The binder covered a largely helical surface of a MarR family DNA-binding transcriptional regulator from Roseomonas, where small nonpolar side chains lay among polar and charged ones.

Target sequence: MQDKRAERRGPTEAAGVDLSPVSHHLGFLVRLVQQRIFDEFHRRFGAEGLTPARYSVLAVLAANPDARQVAVANALQIKPSNMAVLIGALEADGLVERRTDAENRRANMLRLTARGAALHATVAREIEEMDRGFAAHLAPQERAALLAALGRFLQP

Starting binder, a 94-residue miniprotein: MTKEEQQEKTKELMKELDKAGEDEGKIKEIMSSLAKLMKENFGIDMPAGLVTSHEKAKNYLEFYYDFVEAYAKYMEQNGNTSDITPKQFFDQYI

Predicted starting complex, target first:
Amino acid sequence: MQDKRAERRGPTEAAGVDLSPVSHHLGFLVRLVQQRIFDEFHRRFGAEGLTPARYSVLAVLAANPDARQVAVANALQIKPSNMAVLIGALEADGLVERRTDAENRRANMLRLTARGAALHATVAREIEEMDRGFAAHLAPQERAALLAALGRFLQP
Amino acid sequence: MTKEEQQEKTKELMKELDKAGEDEGKIKEIMSSLAKLMKENFGIDMPAGLVTSHEKAKNYLEFYYDFVEAYAKYMEQNGNTSDITPKQFFDQYI
């Protein structure tokens, strides 16, 4: 005898629609959780002109000044063409600047401008607090296990 | 413009870019045309005015070609309706 309701952790019904066929699928749950996180991000930081992708670039460059554009794209798993447009937008907003290595004039090394660094510093703490808030209902060990499990999907 | 028309125009700009080489003036003209396509078809301001290198211009044109395809697929999958704006789709796509 099996009671599927006892094993489900996600929503099983919304607005009178039965979701039990998908409510425990990883892809379904991850998409819904991501959507809630992105909605909260937009609500809190949309007026600052930030999206999760834009913030990720700022944060990575804050920790890795003079990183090559291709390295940042690979690390964040962003397509090269998307990264080029994303960096162009950050440059236009005065948040990121390019540097050319004196030895290799084709190198696309990136760093934050003073304005970009200030924006990152201003919002980084609030973004960490937002992230903790989404996990506040989890015990510390649960959160750590969840992060470790998610990371294993990204291993080769 | 339709998806097909936008992609065809983008291919024309790619051919113009090939001919332009590293001519910054011609690259700027090509990128201005791309920015106009993005604005007219999606209402999105693409800051292409800083693009003066052949490599960057190629990346921008490849992005637009792929973006037009992705948006069309999204709309078809949603019965040609959408709960989000083209800008919201762009922000999630990028």

All structures and binding outcomes here were predicted by computer, not measured. Each step applied swaps to the template, meaning the best binder so far. Residues belong to the binder unless marked as the target's.

## Step 1: Positions 74 and 91

Carrying Y74→H/D91→K, the binder formed a far weaker predicted interaction than the template. D91 in helix 4 had rested against target T51, while Y74 in helix 3 had no lasting contact. The variant could not be placed reliably, perhaps because of the charge reversal at 91, and the template stayed.

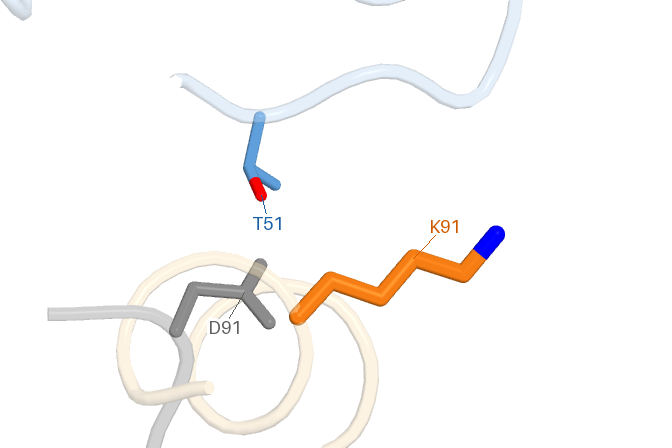
D91→K beside target T51, with the old side chain gray, the new one orange and the target blue. Throughout, dashed lines are the polar contacts of just the one model drawn; the description keeps to bonds found in a majority of the models.

## Step 2: Positions 60, 63 and 93

With Y60→R/F63→Y/Y93→G, modelled binding dropped sharply. On helix 3, Y60 had covered target A84 and V85, and F63 target S81, N82 and V85. Y93 in helix 4 had made hydrogen bonds with target K79 and N82. No dependable complex emerged, plausibly because charge and polarity replaced ring packing on a partly nonpolar patch.

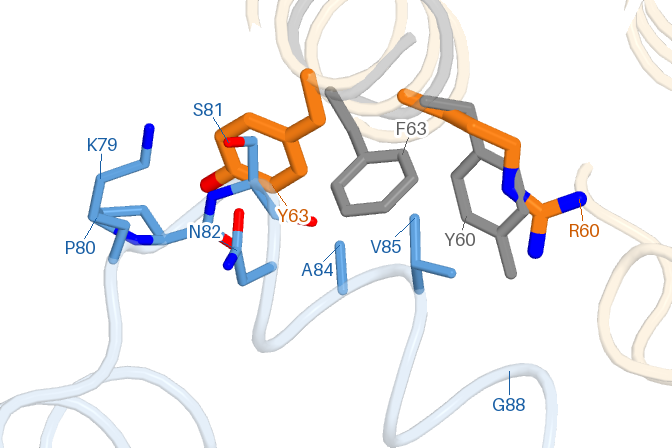
F63→Y and Y60→R overlaid on the template's pose, near target S81, N82, A84 and V85.

## Step 3: Positions 49, 59 and 90

Predicted binding after G49→S/N59→D/F90→L was greatly improved, and this variant became the template. D59 in helix 3 met target S81 and A84, as asparagine had. Loop position 49 still had no regular partner, and position 90 in helix 4 lost its slight touch on target V85. Y93 also lost its backbone hydrogen bond to target N82, and I94 its contact with target V85. These contacts did not explain the gain.

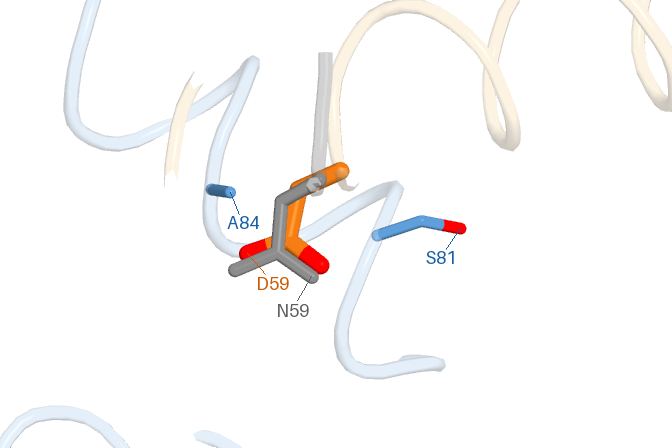
N59→D beside target S81 and A84.

## Step 4: Positions 46 and 59

Introducing M46→L/D59→L gave tighter computed binding, and both swaps were carried forward. L59 kept target S81 and A84 and also reached target P80, while loop residue L46 grazed target V85, where methionine had made no stable contact. Leucine is cheaper to bury than aspartate and probably suited the proline and alanine, though either swap could have contributed.

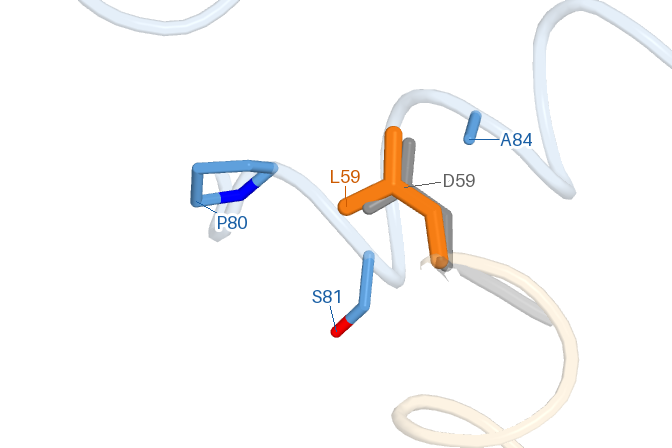
D59→L beside target P80, S81 and A84.

## Step 5: Positions 50, 59 and 63

Once L50→V/L59→K/F63→L was made, predicted recognition of the target deteriorated severely. Loop residue L50 had leaned on target A92, while L59 and F63 had shared the surface around target S81. The variant had no credible placement. Shrinking two side chains and charging another may have loosened this packing.

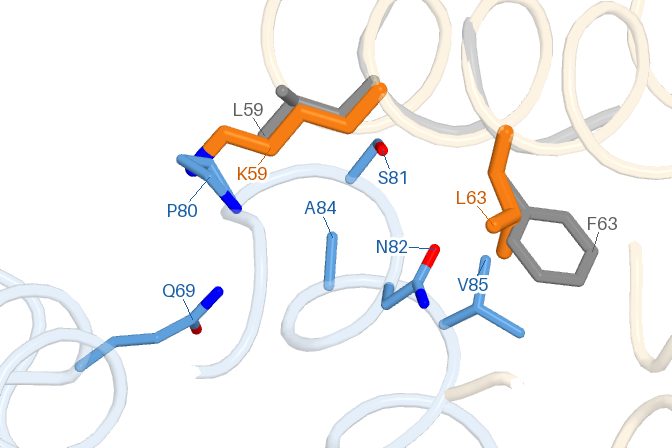
L59→K and F63→L overlaid on the template's pose, near target P80, S81, N82, A84 and V85.

## Step 6: Positions 59, 63 and 94

The L59→M/F63→Y/I94→W variant was predicted to be a much weaker binder than the template. The terminal I94 had lain against target L86, and the new contacts were too uncertain to read. Methionine kept 59 nonpolar, so the added hydroxyl at 63 or the bulk at 94 seemed likelier causes, although none was isolated.

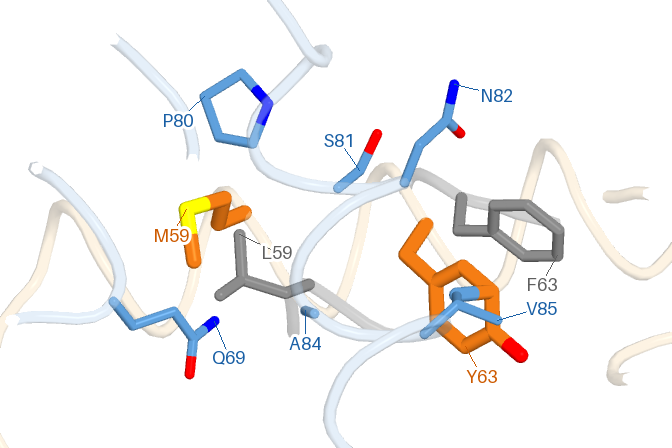
F63→Y and L59→M near target P80, S81, N82, A84 and V85.

## Step 7: Positions 91 and 94

Carrying D91→Y/I94→F, the binder formed a far weaker modelled interaction than the template. Y91 kept target T51 and added target R54, while F94 kept target L86 and added target N82. Touching more residues was therefore no guarantee of a better design. Losing a negative charge near target R54 may have mattered, which would also fit the lysine in step 1.

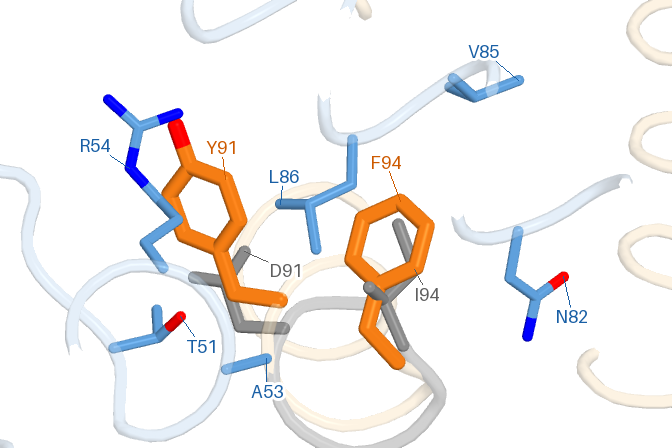
I94→F and D91→Y near target T51, R54, N82 and L86.

## Step 8: Positions 10 and 85

With T10→L/T85→S, computed binding dropped. Neither position, in helix 1 and a loop respectively, held a lasting target contact before or after. Elsewhere, Y60 gained a hydrogen bond to the backbone of target A84 and Y64 met target V85, while D91 left target T51. An indirect shift was possible, but the cause remained unclear.

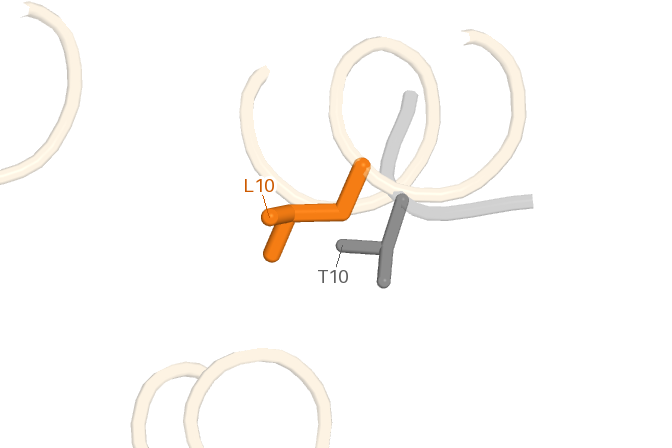
T10→L, with no target residue near enough to draw.

## Step 9: Positions 60, 62 and 93

Predicted binding after Y60→I/E62→S/Y93→R was greatly reduced, with no reliable bound arrangement. E62 in helix 3 had only brushed target S81, and Y93 target K79 and N82. Isoleucine may have covered target A84 and V85 less well than the Y60 ring, and R93 may have repelled target K79.

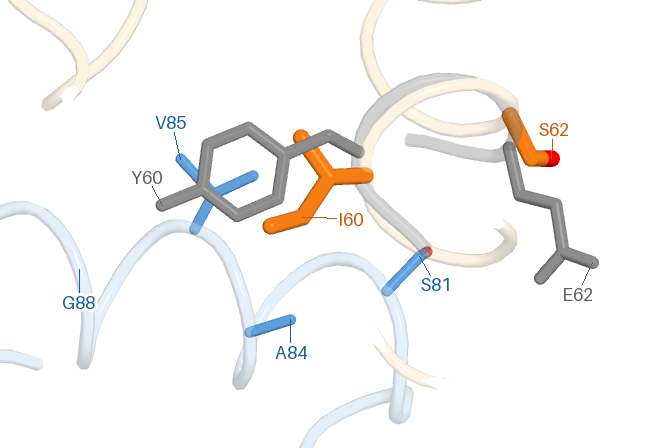
Y60→I and E62→S near target S81, A84 and V85.

## Step 10: Positions 59, 63 and 91

Introducing L59→T/F63→H/D91→L gave far looser modelled binding. The variant's position was uncertain, but it put smaller, more polar residues where L59 and F63 had covered target P80, A84 and V85. It also removed the acid beside target T51, and any of these changes could have hurt.

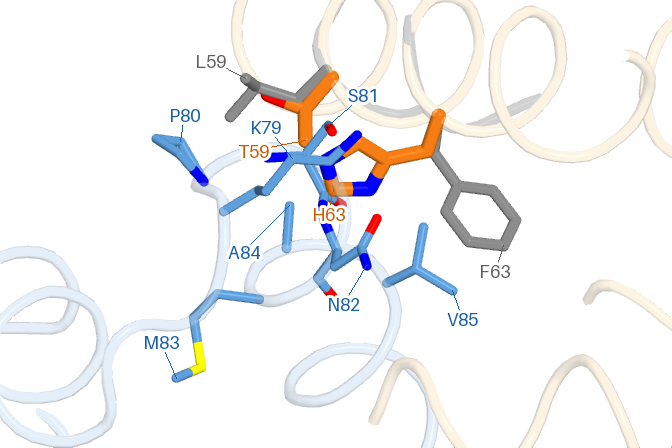
F63→H and L59→T overlaid on the template's pose, near target P80, S81, N82, A84 and V85.

## Step 11: Positions 60, 63 and 66

Once Y60→V/F63→R/D66→L was made, predicted recognition deteriorated steeply. D66 in helix 3 had formed a salt bridge with target K79, which leucine cannot make. Both rings over target V85 were gone too, and these combined losses probably explained why no convincing complex appeared.

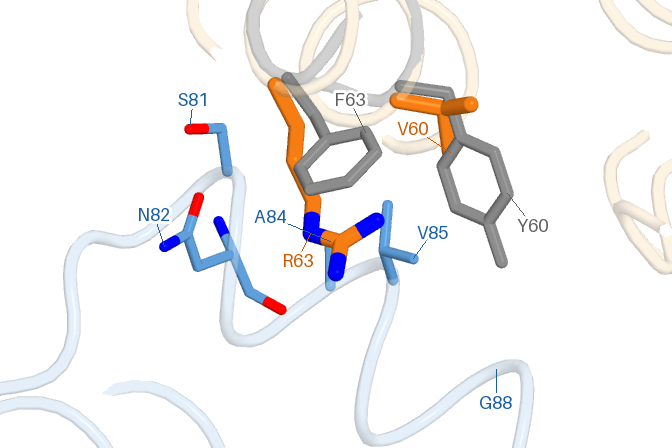
F63→R and Y60→V overlaid on the template's pose, near target S81, N82, A84 and V85.

## Step 12: Positions 60 and 63

The Y60→H/F63→Y variant was computed to be much the weaker binder beside the template. Both residues that had flanked target V85 remained aromatic, yet no trustworthy fit resulted. Ring size and polarity apparently mattered, since histidine is smaller than tyrosine, and tyrosine adds a hydroxyl to phenylalanine that needs room and a partner.

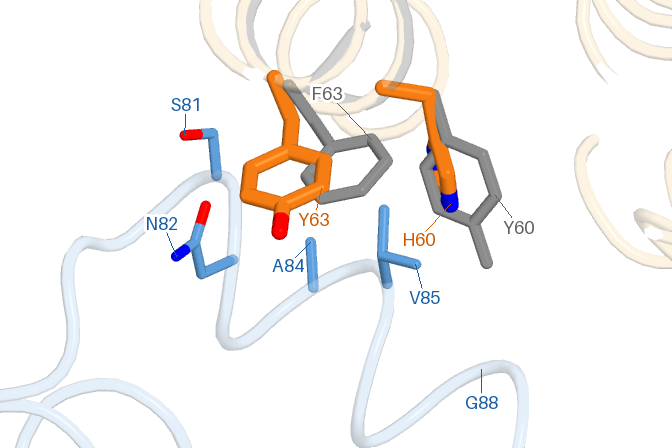
F63→Y and Y60→H overlaid on the template's pose, near target S81, N82, A84 and V85.

## Step 13: Positions 63, 66 and 93

Carrying F63→L/D66→Y/Y93→H, the binder formed a far weaker predicted interaction than the template. The swaps removed the F63 ring from target S81, N82 and V85, along with the charge paired with target K79. Those losses likely outweighed the change at the lightly engaged Y93, though the new contacts were unresolved.

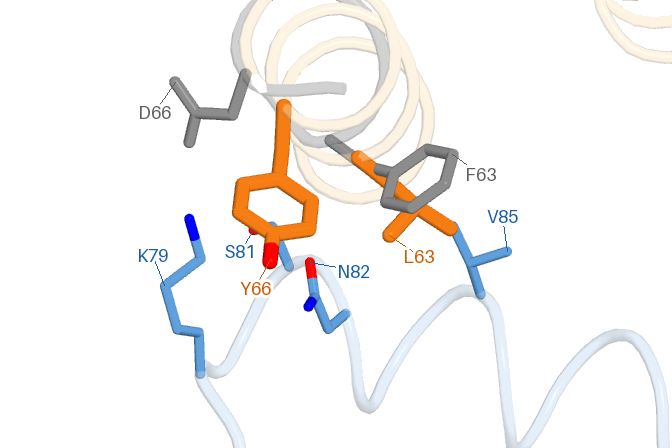
F63→L and D66→Y overlaid on the template's pose, near target K79, S81, N82 and V85.

## Step 14: Positions 60 and 66

With Y60→Q/D66→Y, modelled binding dropped heavily. Keeping F63 was not enough to seat the binder convincingly. Flexible, polar glutamine was presumably a poor cover for target A84 and V85, and neutral tyrosine could not replace the salt bridge to target K79.

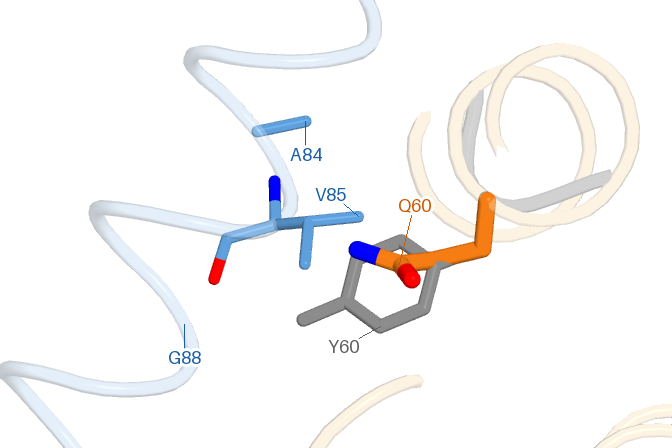
Y60→Q overlaid on the template's pose, near target A84, V85 and G88.

## Step 15: Positions 46 and 94

Predicted binding after L46→F/I94→S was greatly reduced, and the complex was left ill defined. Phenylalanine may have crowded the spot where L46 skimmed target V85, while serine offered little to replace the nonpolar contact of I94 with target L86.

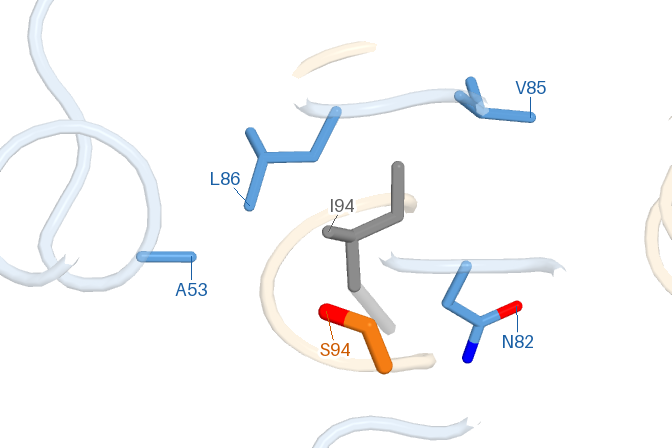
I94→S near target A53, N82, V85 and L86.

## What the predictions favored

The best design was the variant from step 4. It carried M46→L/G49→S/N59→L/F90→L relative to the start and was predicted to bind far better.

Final sequence: MTKEEQQEKTKELMKELDKAGEDEGKIKEIMSSLAKLMKENFGIDLPASLVTSHEKAKLYLEFYYDFVEAYAKYMEQNGNTSDITPKQFLDQYI

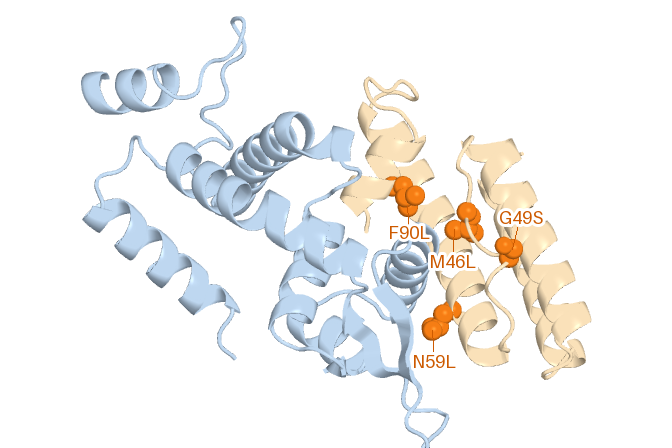
The final complex, with the target pale blue, the binder pale orange and the side chains of M46→L/G49→S/N59→L/F90→L as orange spheres.

The predictions favored a largely nonpolar face on helix 3 against the target stretch from P80 to V85, with leucine at 59, tyrosine at 60 and phenylalanine at 63. Around it, P47 met target A89 and A92, L50 met target A92, and the aliphatic I94 met target L86. Charged residues completed the site: D66 paired with target K79, D91 sat by target T51, and K56 paired with target E91 despite lying near target R98.

The predictions disfavored variants that replaced Y60 or F63, even with other rings, removed the acids at 66 or 91, or made 94 aromatic or small and polar. Because swaps always came in groups, these preferences were inferences from combinations, and no position's requirement was established alone.